# Tuning a nanobody against Gar1

The target, the H/ACA RNA-protein complex protein Gar1 from Nitrososphaerota (possibly one domain of it): MEQTGLALHIAKSGRLIIQCKSKKVNGKNVFDQRGNKIAKISEIIGPVKSPYISAIPLNEKAKRVIGKKVYIK

The starting nanobody, numbered sequentially along its chain: QVQLVESGGGLVQPGGSLRLSCAASGSISSFALMGWYRQAPGEQRESVASMTDSGSTYYADSVKGRFTISRDNAKNTVALQMNSLKPEDTAVYYCHAARWEGDLVVSYWGQGTQVTVSS

The predicted pose of the binder on its target:
């Protein structure tokens, strides 16, 4: 089953912030719905029950996914 | 069924202001993200502003300092105060909301409201 996340916003640091239900995301990348790789996962932050992914954008397409489903693979 | 209803669009002169409003109906659950997109003729739909349920905001560079997003989480409403409007802001503006429903991310879109900035 594919892992999905909700792209929430880009933080002041430039990081793409993604809400995700799974913590098993280390070493994975973020893809848009067209299959483009748009960010690299840097760390997991926030409460244990409701973690967030902080990802480093790889290109300008990362701004296009704000508010949309993304894929973590 | 969740429905998003926009209001507040219209015709305004350059330098003017408009306030867009959007209410989500048909749900008692809140949304992780609410915001606004816009699309001008011949262009891709772009994110304008969004706000998480904890109050974190995003603004497109082209609108920073001129537009302000706000939410009322209890009423599931989001608003966009648009000041110092320019002809380049002319577009159809869409309300957007997203949340988790189970393990799935689900997005909802309004039908859009026209904003025209012209002399």
């Amino acid at each position: 089953m594919e892992q999905t996340g909700l792209a929430l916003h880009i933080a002041k640091s430039g990081r793409l912030i993604i809400q995700c239900k799974s913590k098993k995301v280390n070493g994975k990348n973020v893809f848009d719905q067209r299959g483009n790789k748009i960010a690299k996962i840097s760390e997991i932050i926030g409460p244990v029950k409701s973690p967030y992914i902080s990802a480093i954008p790889l290109n300008e397409k990362a701004k296009r996914v704000i508010g949309k489903k993304v894929y973590i693979k | 069924q969740v429905q998003l209803v926009e209001s507040g669009g219209g015709l305004v002169q350059p330098g003017g202001s408009l306030r867009l409003s959007c209410a989500a109906s048909g749900s008692i659950s809140s949304f992780a993200l609410m915001g606004w997109y816009r699309q001008a003729p011949g262009e891709q739909r772009e994110s304008v502003a969004s706000m998480t349920d904890s109050g974190s905001t995003y603004y497109a560079d082209s609108v920073k300092g001129r537009f302000t997003i706000s939410r009322d989480n209890a009423k599931n409403t989001v608003a966009l105060q648009m000041n110092s409007l320019k002809p380049e802001d002319t577009a159809v503006y869409y309300c957007h909301a997203a949340r988790w429903e189970g393990d799935l991310v689900v997005s909802y879109w309004g039908q859009g409201t026209q904003v025209t900035v012209s002399s």

The site comprised target strand residues T4 to L8, Q19 and G67 to K69, plus loop residues M1 to Q3, C20 to S22, R34 and I66. Every structure and binding outcome here was computed rather than measured.

## 1. W100L and G102A

By the model's reckoning, W100L with G102A bound more weakly than the starting design. These mutations shrank an aromatic side chain and removed a flexible glycine in CDR3. Neither sequence docked convincingly, so contacts could not explain the drop.

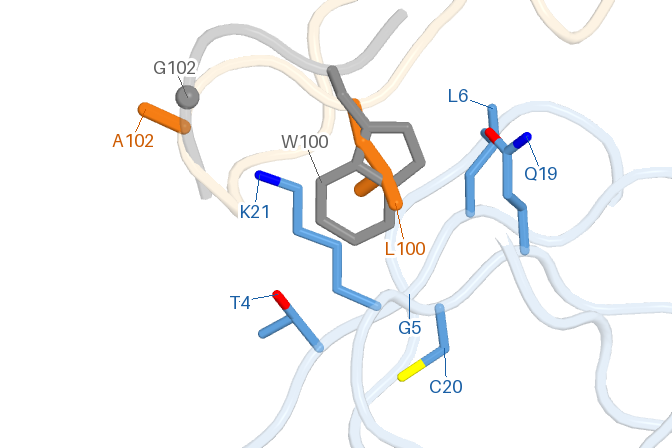
W100L and G102A near target T4, Q19 and K21, with old side chains gray, new ones orange and target residues blue. Each close-up shows one of several predicted models, with close polar atoms joined by dashes; the text follows the consensus of the predictions, so the two can differ.

## 2. S50G and S107N

With S50G in CDR2 and S107N in CDR3, the binder was predicted to underperform the start. One serine lost its side chain and the other became an amide, but the docking stayed uncertain.

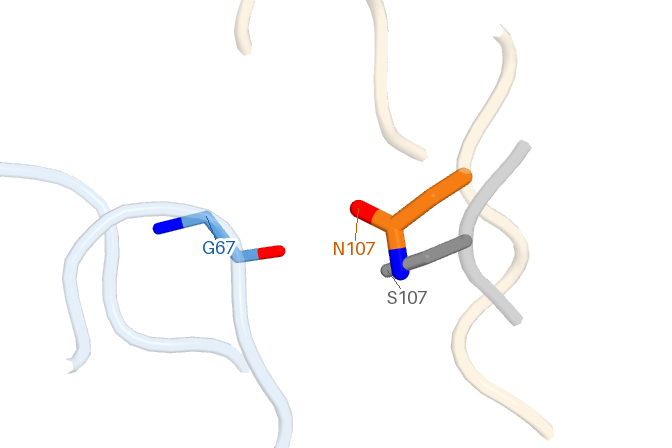
S107N near target G67.

## 3. S50L and Y58D

For S50L with Y58D, predicted affinity diminished against the start. CDR2 gained a hydrophobic side chain and traded a ring for an acid, again with no reliable structure to interpret.

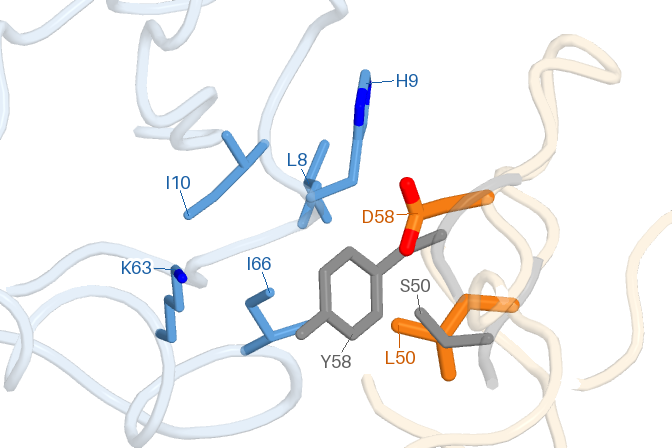
Y58D and S50L near target L8, I10 and I66.

## 4. A32K and G102R

In the A32K, G102R mutant, modelled binding was weaker than at the start. Adding positive charges to CDR1 and CDR3 did not settle the pose, and the start remained the best design so far.

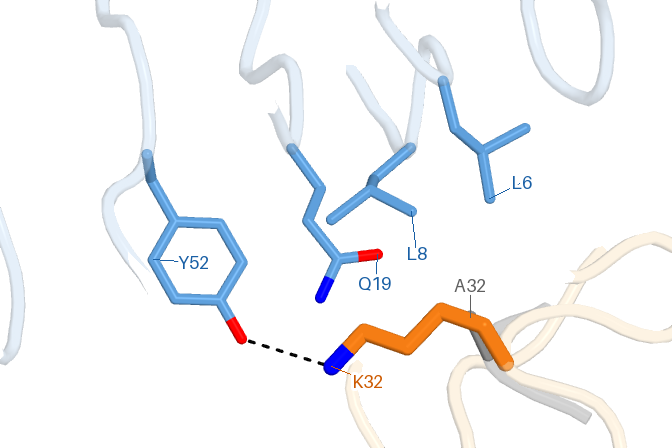
A32K near target L6, L8 and Q19.

## 5. D53N and V105L

Next came D53N with V105L, a predicted tighter binder than the start. A credible interface appeared: L105 in CDR3 hydrogen-bonded through its backbone to target T4 and K69 and packed against target L6 and K69. N53 in CDR2 made no lasting contact, so leucine's longer reach was the likelier explanation, though it was not tested alone. Both mutations were kept.

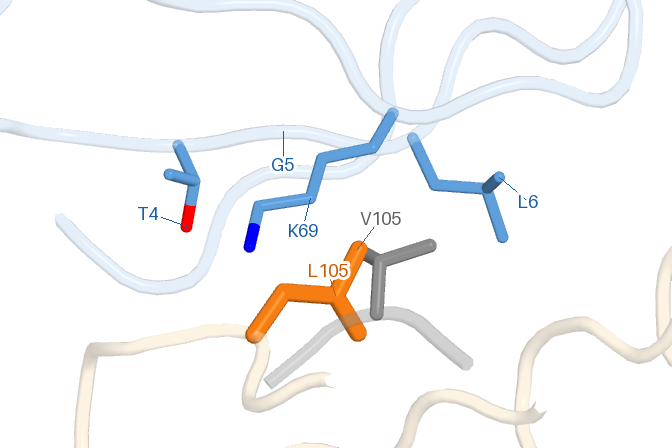
V105L beside target T4, L6 and K69.

## 6. W100V and L105H

The modelled interaction of the W100V, L105H mutant lost much strength against the best design so far. In CDR3, W100 had lain against target G5, Q19, C20 and K21 and hydrogen-bonded to Q19. Valine probably could not cover that surface, while histidine put a polar ring into L105's hydrophobic contact. No dependable pose remained.

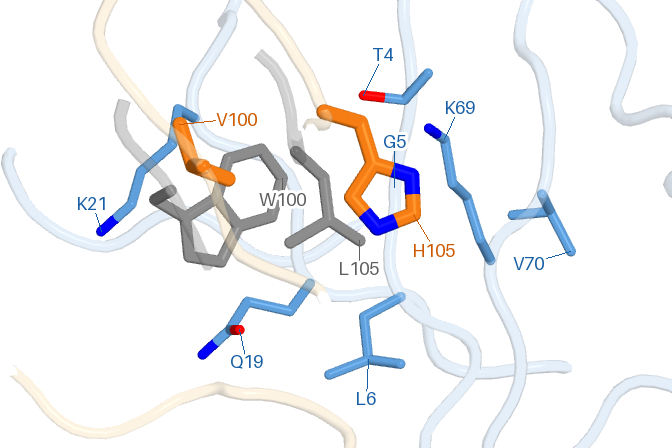
W100V and L105H, overlaid on the earlier pose, near target L6, Q19, K21 and K69.

## 7. S56I and L105V

The model rated S56I with L105V a weaker binder than the best design so far, and its docking became uncertain. Isoleucine could not make the hydrogen bond from S56 in CDR2 to the backbone of target L8. Restoring valine also shortened the side chain facing target L6, so either mutation could have been responsible.

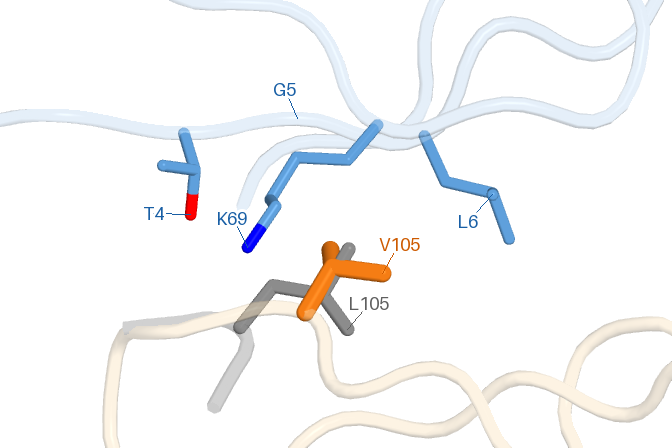
L105V beside target T4, L6 and K69.

## 8. A98L and L104S

With A98L and L104S in CDR3, the binder was predicted to far outbind the best design so far. L98 reached target K69, whose long hydrocarbon stem suits a leucine, where alanine had made no steady contact. S104 exchanged leucine's packing on target T4 for a hydrogen bond to the backbone of target E2.

Elsewhere, binder Q44 gained a hydrogen bond to target R34, and L105 added packing on target G5. Binder L33, Y37 and T52 lost contacts with target K68, Q33 and L6, respectively. Both mutations were carried forward.

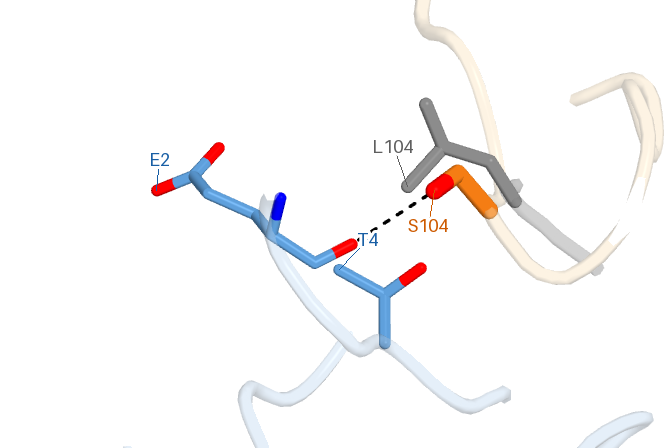
L104S beside target E2 and T4.

## 9. L98D and L105E

For L98D with L105E, predicted affinity fell far below the best design so far, and the pose became unreliable. Acids near target K69 might look attractive, but both leucines had packed against that residue. Losing this hydrophobic cover probably cost more than charge could repay.

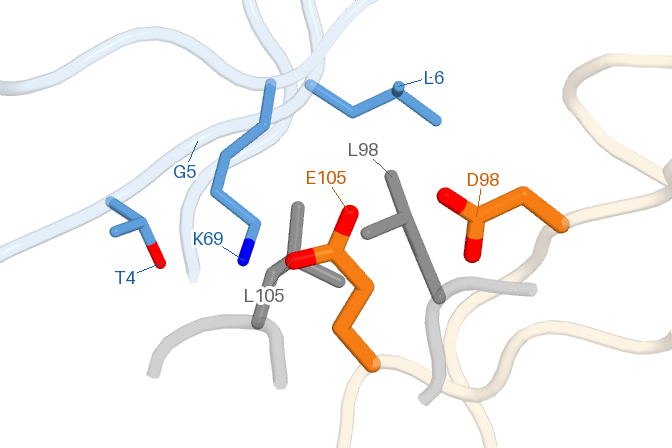
L105E and L98D near target L6 and K69.

## 10. Y58N and L105G

In the Y58N, L105G mutant, computed binding was much weaker than in the best design so far. Y58 in CDR2 had hydrogen-bonded to the backbone of target L8 and packed on target L8, I66 and G67; asparagine kept only I66. G105 retained the backbone hydrogen bonds but lost leucine's packing, while binder W100 picked up target G5. Backbone pairing apparently could not make up for the lost side chains.

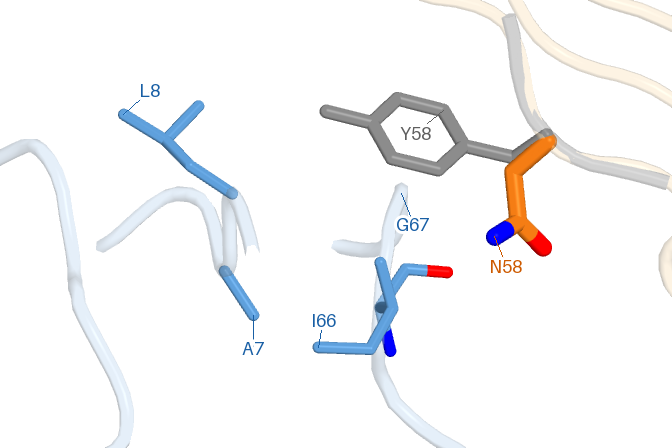
Y58N near target L8, I66 and G67.

## 11. L33H and S107E

L33H with S107E gave a far looser predicted binder than the best design so far. L33 in CDR1 had rested on target L6 and G67, a patch likely to prefer leucine to polar histidine. S107 had hydrogen-bonded to target K69, which glutamate could in principle attract. Without a trustworthy pose, their effects could not be separated.

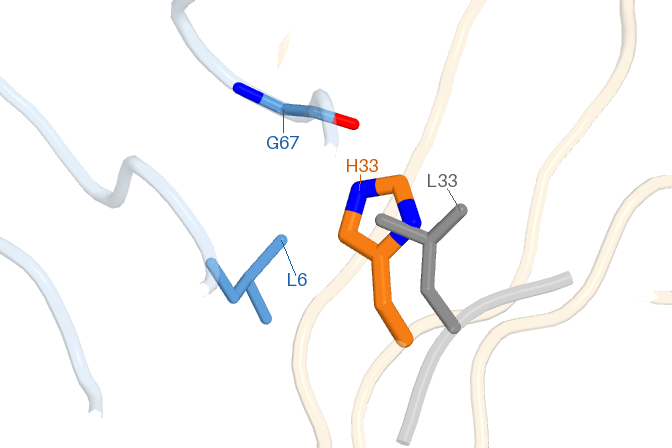
L33H near target L6 and G67.

## 12. A32S and S104T

The computed interaction of the A32S, S104T mutant weakened sharply against the best design so far, leaving no clear pose. A32 in CDR1 had only grazed target L6 and Q19, and threonine retained a hydroxyl like that of S104, which had bonded to target E2. The contacts did not explain so large a loss from such conservative mutations.

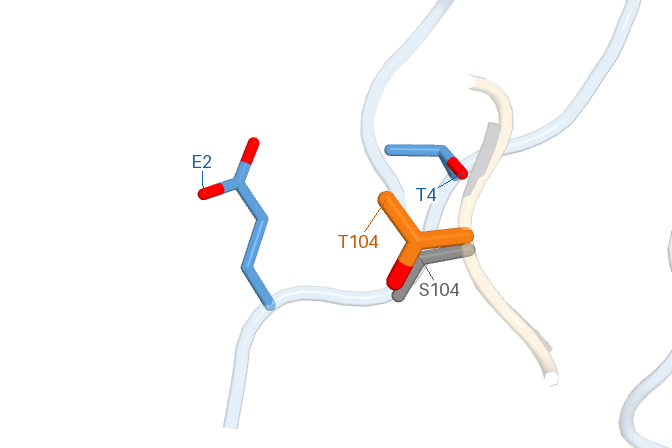
S104T beside target E2 and T4.

## 13. S104G and L105E

By the model's estimate, S104G with L105E bound far more weakly than the best design so far. Glycine removed the hydroxyl near target E2, and glutamate placed a charge where leucine had covered target G5, L6 and K69. Either could have cost the mutant its defined pose.

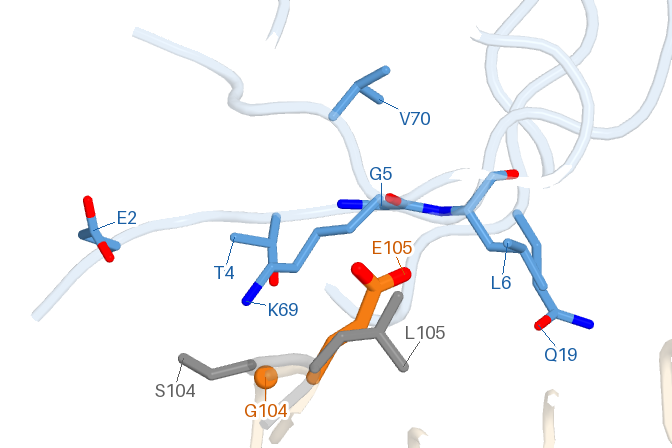
S104G and L105E, overlaid on the earlier pose, near target E2, L6 and K69.

## 14. V106L and S107D

With V106L and S107D in CDR3, the binder was expected to greatly outperform the best design so far. L106 packed against hydrophobic target M1, where valine had lacked a steady partner. D107 turned serine's hydrogen bond with target K69 into a salt bridge, adding charge while L98 and L105 stayed in place. Binder D103 also gained packing on target Q3 and a backbone-to-backbone hydrogen bond with target T4. Both mutations were kept, their separate shares unknown.

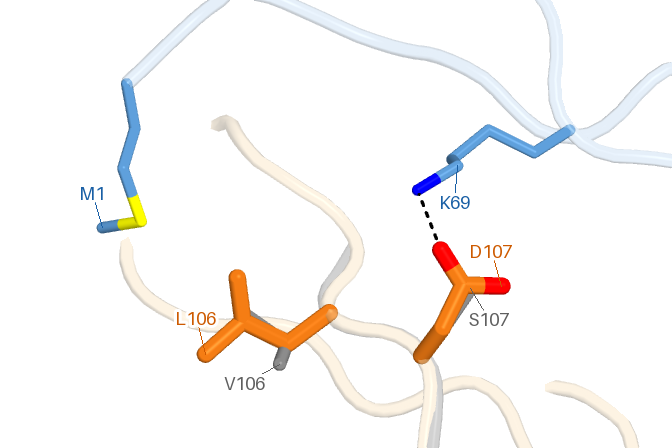
S107D and V106L beside target K69 and M1.

## 15. Y58K and D103Y

For Y58K with D103Y, predicted affinity dropped steeply from the best design so far. K58 touched only target I66, losing tyrosine's hydrogen bond and broader packing. Y103 kept the backbone bond to target T4 but packed on target K21 and S22 instead of Q3, and binder L33 gained contact with target G67. The new contacts apparently did not compensate.

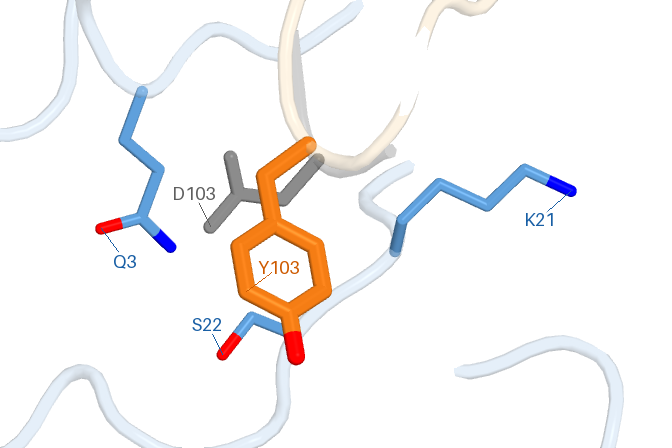
D103Y near target Q3, K21 and S22.

## 16. D103L and S104L

In the D103L, S104L mutant, modelled binding was far weaker than in the best design so far, and the docking was unresolved. D103 had lain against target Q3, while S104 had touched target M1 and bonded to the E2 backbone. Two bulky hydrophobic side chains probably suited this largely polar stretch poorly.

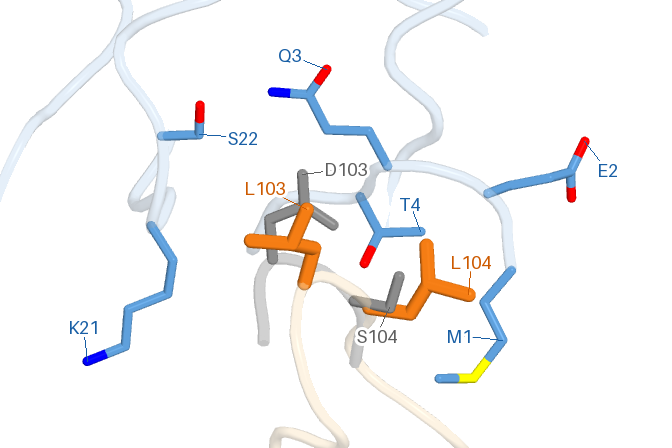
S104L and D103L, overlaid on the earlier pose, near target M1, E2, Q3 and T4.

## 17. Y58R and S104G

Y58R with S104G made a much looser predicted binder than the best design so far. Arginine, like asparagine and lysine before it, retained only the contact with target I66. G104 lost the hydrogen bond to target E2 and merely brushed target M1, E2 and T4. Both losses plausibly contributed.

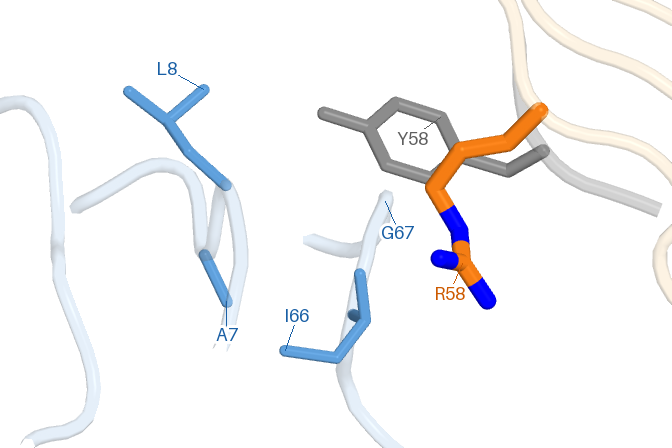
Y58R near target L8, I66 and G67.

## What this target wants

The best design overall was mutant 14, carrying D53N, A98L, L104S, V105L, V106L and S107D. It had a confidently modelled interface and was predicted to bind far better than the start.

Its sequence: QVQLVESGGGLVQPGGSLRLSCAASGSISSFALMGWYRQAPGEQRESVASMTNSGSTYYADSVKGRFTISRDNAKNTVALQMNSLKPEDTAVYYCHALRWEGDSLLDYWGQGTQVTVSS

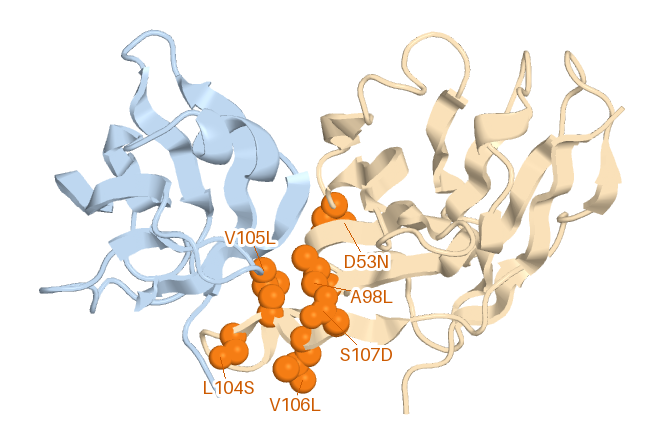
The final complex, with the target pale blue, the binder pale orange and side chains that differ from the start as orange spheres.

The predictions favored a CDR3 running along the target's N-terminal stretch, with backbone hydrogen bonds from binder D103 and L105. They favored leucines at binder positions 98 and 105 against target K69, at 106 against target M1, and at 33 against target L6. Polar side chains suited two particular spots: serine at 104 for the target E2 backbone, and aspartate at 107 for the charge of target K69. Large aromatics covered the flanks, with binder W100 on target T4 and Q19 to K21, and binder Y58 on target L8, I66 and G67.

The predictions disfavored polar, charged or smaller replacements for leucines 33, 98 and 105, and loss of either aromatic. They also disfavored bulky residues at 103 and every replacement tried for S104. Because mutations always came in pairs, these preferences remain inferences about individual positions.